# Designing a nanobody against a Eubacteriales nucleotidyltransferase domain protein

The target is a nucleotidyltransferase domain-containing protein from Eubacteriales, and the sequence used may be just one domain of it.

Target sequence: MKSTDKIIDYLKKTYQPESIIVYGSFADGSANLNSDFDTLIIAGKEKLHDSSFVDGVVLDVFIYPPDQFLSEYDPAEFAQVWDGKIILDKNGMGGWLKKNVLDYIEHIPLKTAKDVSQEIKWCEKMLLRTMRGDVEGYYRWHWLLCDSLEIYFDIKGIHYYGPKKALHFMEESDSEAFHIYSKALLEFNQEGLSDWINYLKTIF

The binder is a 116-residue nanobody (VHH), numbered sequentially along its chain rather than by an antibody scheme.

Starting design: EVQLVESGGGQVETGGSLRLSCQASGSTFSITLMAWFRQRPGKEREFVATIKWDTGSTTYGSSVKGRFTISRDNAKSTVYLQMNSLKPEDTAVYYCYASLTDGSSWGQGTQVTVSS

The site spans helices, loops and strands. It includes the target's hydrophobic L70, M93 and W96 and its charged K45, D67 and D89. All structures and binding changes here are a model's predictions, not observations.

Each mutant is made from the current lead and compared with it, beginning with the starting design.

## 1. Y97H/L100V

Q: What verdict would you give Y97H/L100V for binding the target?

A: Very unfavourable; predicted binding drops sharply. In the lead's CDR3, Y97 rests against the target's L70 and M93, and L100 makes a backbone hydrogen bond to the target's K45. Histidine is smaller and more polar than tyrosine, and valine's branching may restrict the loop. The mutant has no reliable placement, so either change could be responsible.

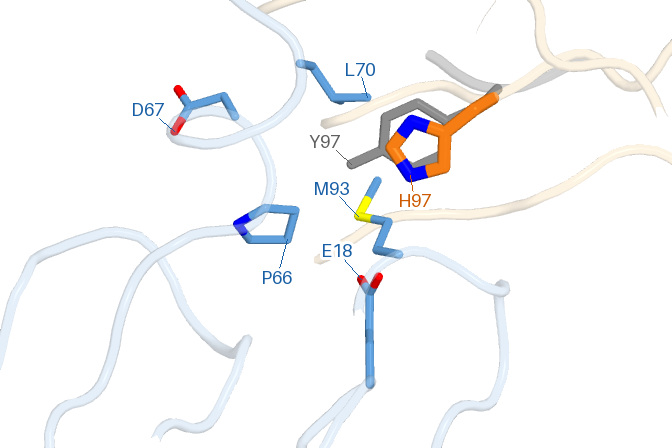
Binder change Y97H near target P66, D67, L70 and M93, with the old side chain gray, the new one orange and target residues blue. Each close-up shows one of several predicted models, with close polar atoms joined by dashes; only those that persist from model to model count as bonds in the text.

## 2. Y97K/S99N/S104D

Q: Is binding impaired by Y97K/S99N/S104D?

A: Yes, severely, in the prediction. Lysine brings a charge to where Y97 meets hydrophobic side chains. Asparagine enlarges CDR3's S99, which hydrogen-bonds to the target's K45 and D67. Aspartate puts an acid where S104 grazes the target's acidic E18. All are plausible liabilities, but the new contacts cannot be modelled with confidence.

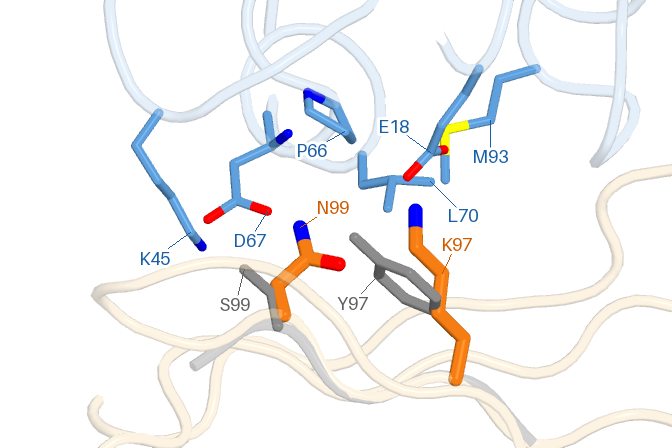
Y97K/S99N laid onto the lead's pose, near target E18, K45, D67, L70 and M93.

## 3. L33N/L100Y

Q: Does L33N/L100Y affect how the binder binds the target?

A: It seems to: predicted binding weakens greatly. L33, in CDR1, lies against the target's D67 and L70, and polar asparagine may cover that leucine less well. Tyrosine at 100 could in principle keep the backbone bond to the target's K45. With no dependable pose, their effects cannot be separated.

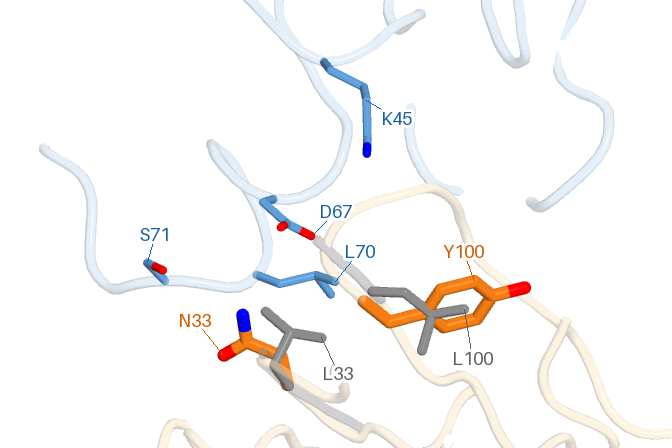
L33N/L100Y beside target K45, D67, L70 and S71.

## 4. T32S/Y97R/S99N

Q: How does T32S/Y97R/S99N alter the interaction between binder and target?

A: The predicted interaction is greatly diminished, and the binder's position becomes uncertain. T32, in CDR1, only brushes the target's D67, so serine has little contact to lose. The likelier costs are a charged arginine beside the target's L70 and M93, and a larger residue disturbing the hydrogen bonds of the binder's S99.

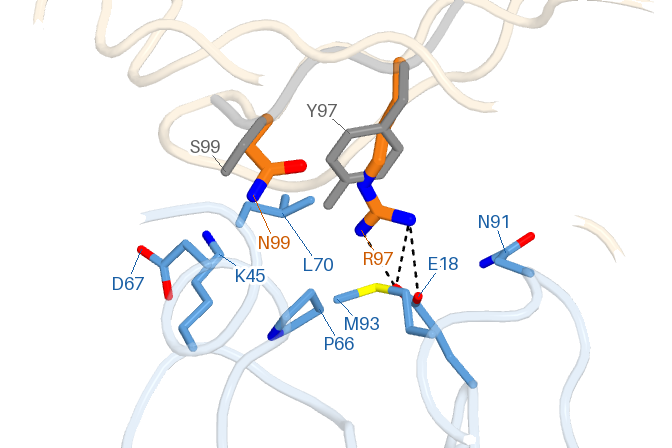
Y97R/S99N near target K45, D67, L70 and M93.

## 5. T50F/Y97F

Q: Is T50F/Y97F affinity-enhancing, affinity-reducing or affinity-neutral?

A: Strongly affinity-reducing, as computed. T50, in CDR2, sits at the edge of the target's L70, where phenylalanine adds considerable bulk. Y97F keeps the ring and removes only the hydroxyl. No convincing complex emerges, leaving open whether crowding at 50 or the missing hydroxyl matters more.

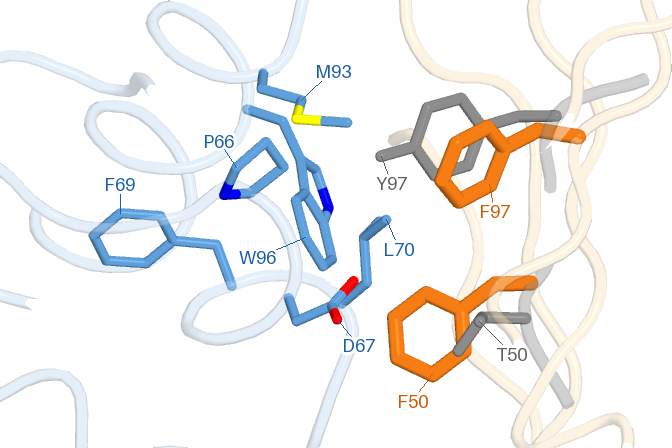
T50F/Y97F near target D67, F69, L70, M93 and W96.

## 6. S30D/L100S

Q: In which direction does S30D/L100S push binding?

A: Far downward, according to the model, which cannot settle on a pose. S30, in CDR1, has no lasting target contact, and L100 bonds to the target's K45 through its backbone, which serine also has. The contacts do not explain this result.

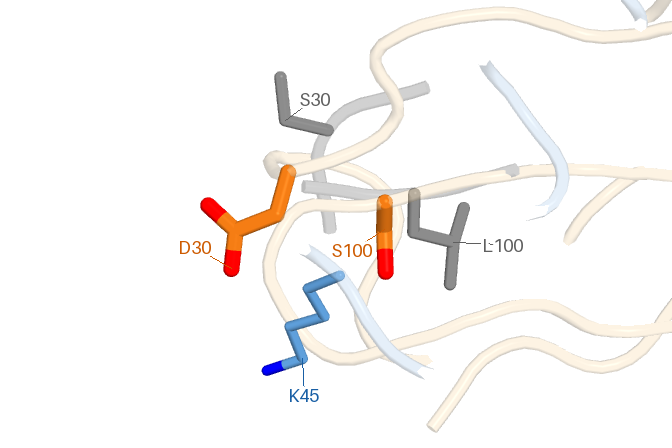
S30D/L100S, shown with target K45.

## 7. S99F/L100F

Q: What is the verdict on S99F/L100F?

A: Very unfavourable; expected binding falls steeply and no trustworthy pose remains. Phenylalanine has no hydroxyl to offer the target's K45 and D67, the partners of the binder's S99. Adjacent rings could also distort CDR3 and the backbone bond from position 100.

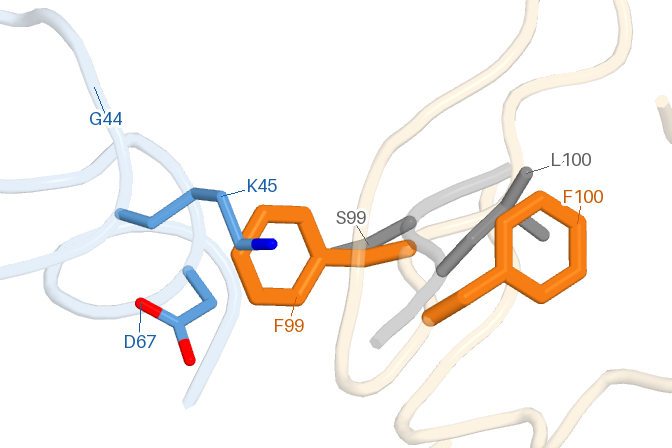
S99F/L100F beside target G44, K45 and D67.

## 8. Y97I/D102E

Q: Is binding impaired by Y97I/D102E?

A: Yes, the model predicts a heavy loss and cannot place the binder reliably. D102E keeps the charge of a CDR3 residue that only skims the target's K45. Isoleucine is hydrophobic but lacks the reach and flat face of Y97, suggesting that hydrophobicity alone may not suffice against the target's L70 and M93.

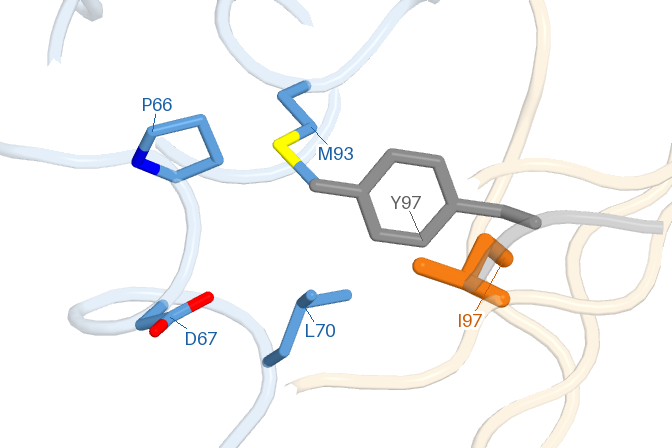
Y97I near target P66, D67, L70 and M93.

## 9. Y97M/S104K

Q: Does Y97M/S104K affect binding?

A: It appears to: computed binding is much weaker. Flexible methionine replaces the rigid ring against the target's L70 and M93. Lysine at 104 could in principle pair with the target's E18, but the pose is too uncertain to show such a bridge or single out either change.

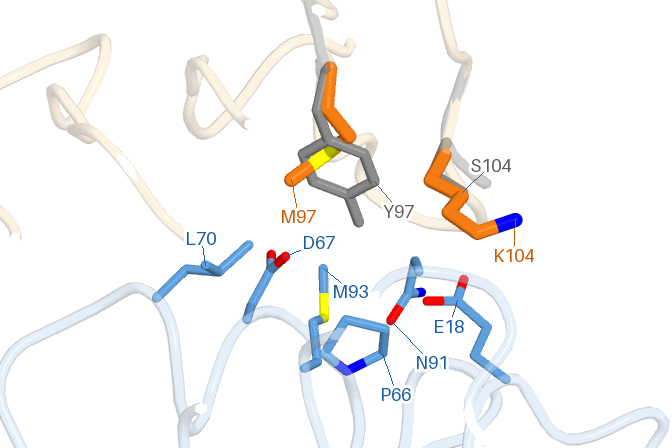
Y97M/S104K laid onto the lead's pose, near target E18, D67, L70 and M93.

## 10. L33A/S99D

Q: How does L33A/S99D alter the interaction?

A: It is predicted to be much diminished, with no clear binding arrangement. Alanine removes most of the side chain that meets the target's D67 and L70. Aspartate at 99 might attract the target's K45 but repel its D67, whereas serine's neutral hydroxyl can accept a hydrogen bond from one and donate to the other.

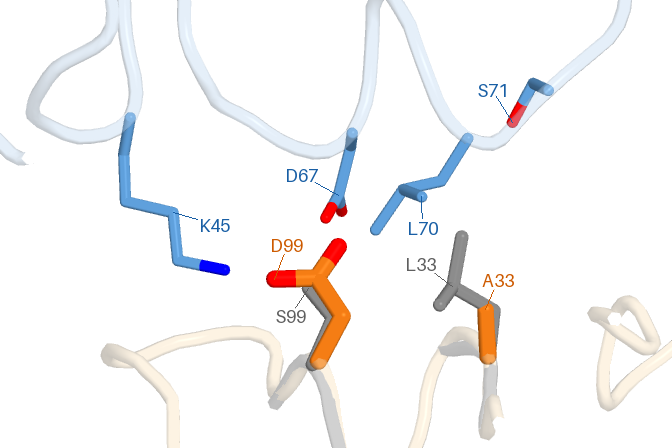
L33A/S99D laid onto the lead's pose, beside target K45, D67, L70 and S71.

## 11. Y97S/T101S/G103A

Q: How would you categorise the effect of Y97S/T101S/G103A on affinity?

A: Strongly affinity-reducing in the model, which leaves the pose unresolved. Serine at 97 gives up the ring that covers the target's L70 and M93. Further along CDR3, T101 hardly meets the target's K45, while G103 bonds to it through the backbone. The lost ring is a reasonable suspect, though no change is isolated.

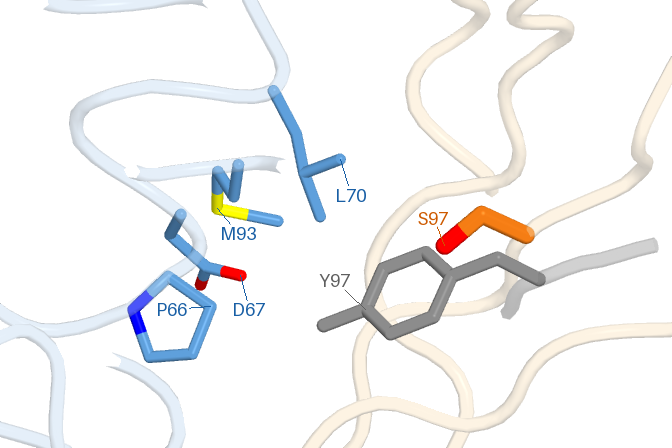
Y97S near target P66, D67, L70 and M93.

## 12. T32E/L33T

Q: Which way does T32E/L33T push binding?

A: Downward, in the prediction. The binder's E32 gains a salt bridge to the target's K45 but also sits near the like-charged D67. T33 only grazes the target's L70, where leucine lay against both L70 and D67.

The pose shifts. The binder's framework gains contacts, F37 with the target's W96, E44 with G95, and R45 with the backbone of N91. Meanwhile, the binder's Y97 leaves M93 and its G103 loses the bond to K45. Charge repulsion and thinner packing may outweigh the gains.

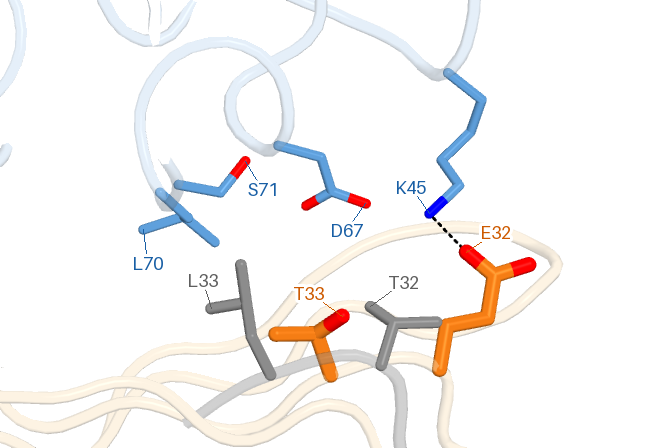
T32E/L33T beside target K45, D67, L70 and S71.

## 13. Y97F/S99M/L100I

Q: What verdict would you give Y97F/S99M/L100I?

A: Very unfavourable; modelled binding falls a long way. These CDR3 changes remove the hydroxyls at 97 and 99 and add branching next to the backbone at 100. The mutant has no credible pose, possibly because methionine cannot replace serine's hydrogen bonds to the target's K45 and D67.

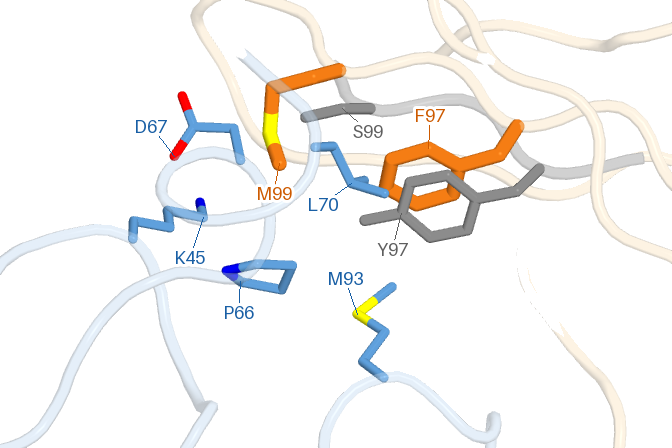
Y97F/S99M near target K45, D67, L70 and M93.

## 14. T50Q/L100Y/G103R

Q: Is binding impaired by T50Q/L100Y/G103R?

A: Not at all; predicted binding is enhanced, and this mutant becomes the current lead. Where T50 only brushed the target's L70, the longer, polar Q50 hydrogen-bonds to the target's S71. Y100 keeps the backbone bond to the target's K45, while R103 loses glycine's bond and only skims that lysine.

The framework gains the same contacts with the target's W96, G95 and N91 as in mutant 12, and the binder's Y97 again leaves M93, so those shifts alone cannot explain the result. Q50's bond may help, but no change is tested alone. L100Y is evidently tolerated here, which points suspicion at L33N in mutant 3.

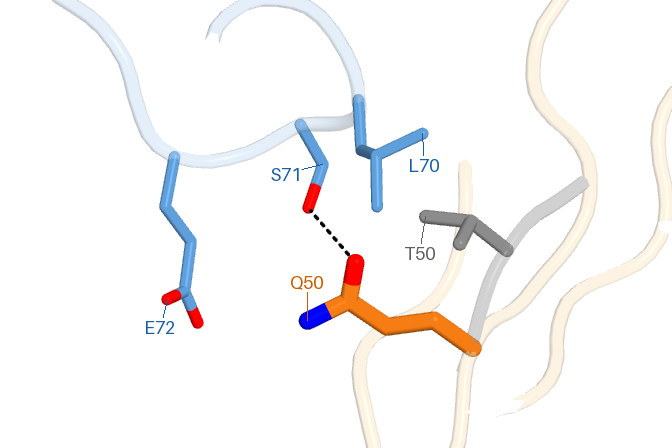
T50Q beside target L70, S71 and E72.

## 15. K52R/S104Y

Q: Does K52R/S104Y affect how the binder binds?

A: It seems to: predicted binding improves, and both changes pass into the current lead. Position 52, in CDR2, has no persistent target contact as lysine or arginine. S104 only grazed the target's E18 and P66, whereas Y104 hydrogen-bonds to E18 and nestles against E18, G44 and P66. A ring with a polar tip suits this mixed surface, making S104Y the likelier contributor, although it is not isolated.

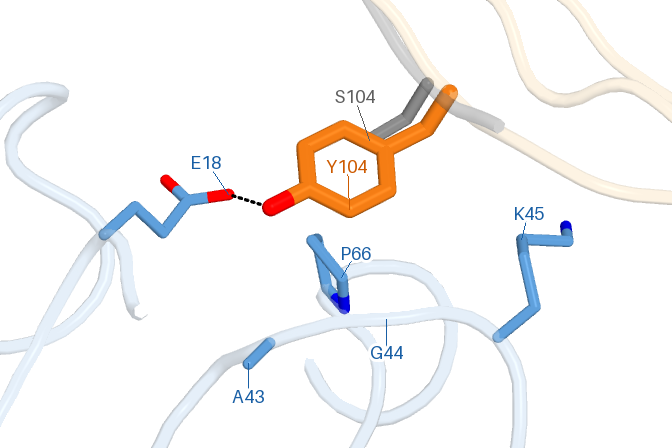
S104Y among target E18, A43, G44, K45 and P66.

## 16. S99L/Y100F

Q: How does S99L/Y100F alter the interaction?

A: The expected interaction is greatly diminished, and the binder loses its well-defined placement. Phenylalanine at 100 retains the ring and could still bond to the target's K45 through its backbone. Leucine at 99 has no polar group for the target's K45 and D67, so it is the more probable cause.

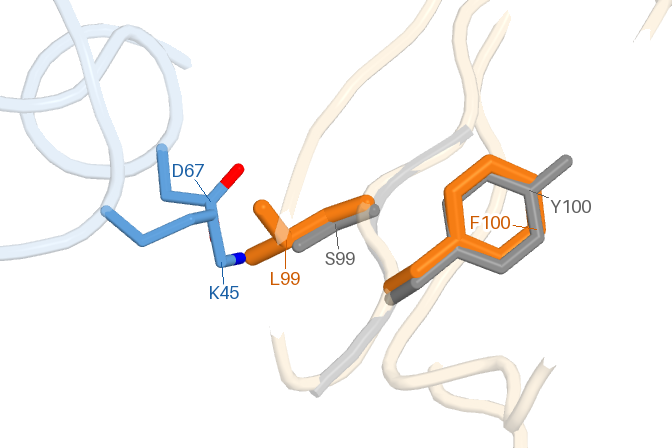
S99L/Y100F laid onto the lead's pose, beside target K45 and D67.

## 17. Q50T/Y100L/Y104E

Q: Is Q50T/Y100L/Y104E affinity-enhancing, affinity-reducing or affinity-neutral?

A: Strongly affinity-reducing, by prediction. T50 trades glutamine's bond to the target's S71 for contact with L70 and a bond to its backbone. L100 keeps the backbone bond to the target's K45. E104 forms a salt bridge with that lysine, but loses tyrosine's contacts and brings a negative charge near the target's E18.

The pose shifts, and the framework's added contacts with the target's W96, G95 and N91 disappear. The binder's L33 regains contact with D67, its R52 bonds to S71, and its R103 makes a backbone bond to K45. These apparently do not compensate. Losing the ring and meeting a like charge at 104 is a plausible cause, though the two reversions may contribute.

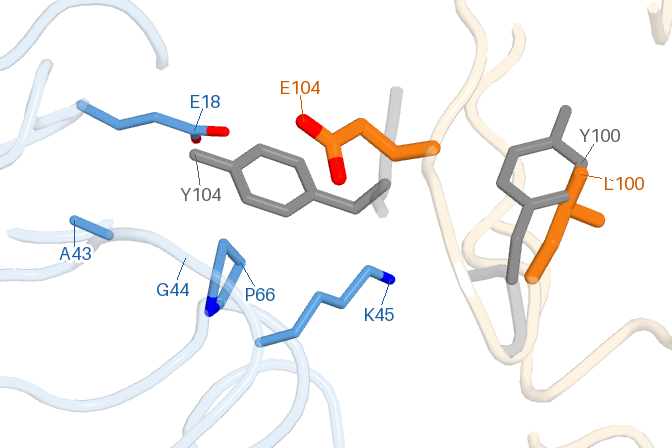
Y100L/Y104E near target E18, G44, K45 and P66.

## The resulting design

The best design is mutant 15, carrying T50Q/K52R/L100Y/G103R/S104Y. It is predicted to bind far better than the start, with moderate confidence in the modelled interface.

Final sequence: EVQLVESGGGQVETGGSLRLSCQASGSTFSITLMAWFRQRPGKEREFVAQIRWDTGSTTYGSSVKGRFTISRDNAKSTVYLQMNSLKPEDTAVYYCYASYTDRYSWGQGTQVTVSS

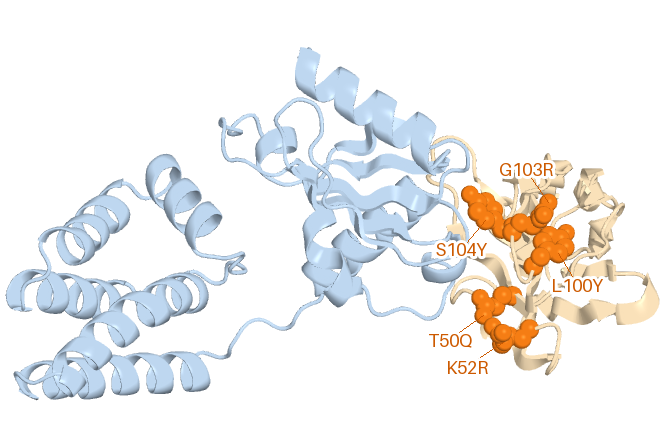
The whole final complex, with the target pale blue, the binder pale orange and side chains that differ from the start as orange spheres.

## What this target wants from a binder

The predictions favour hydrophobic and aromatic cover for the target's L70, M93 and W96, supplied by the binder's L33 and framework residues F37, F47 and W106. The binder's R45 adds a bond to the backbone of the target's N91.

In CDR3, they favour tyrosine at 97, which in the final design lies against the target's P66 and L70 and hydrogen-bonds to D67. They also favour a small, neutral serine at 99 to bridge K45 and D67. Position 100 bonds through its backbone and accommodates leucine or tyrosine. At the edges, the preferred combination has glutamine at 50 reaching the target's S71 and tyrosine at 104 meeting its E18, G44 and P66.

The predictions argue against shrinking the binder's L33 or replacing its Y97 or S99: every such mutant fares worse, though always with other changes present. They also disfavour acids at 32 and 104, where a salt bridge to the target's K45 comes with a like charge nearby, D67 or E18 respectively.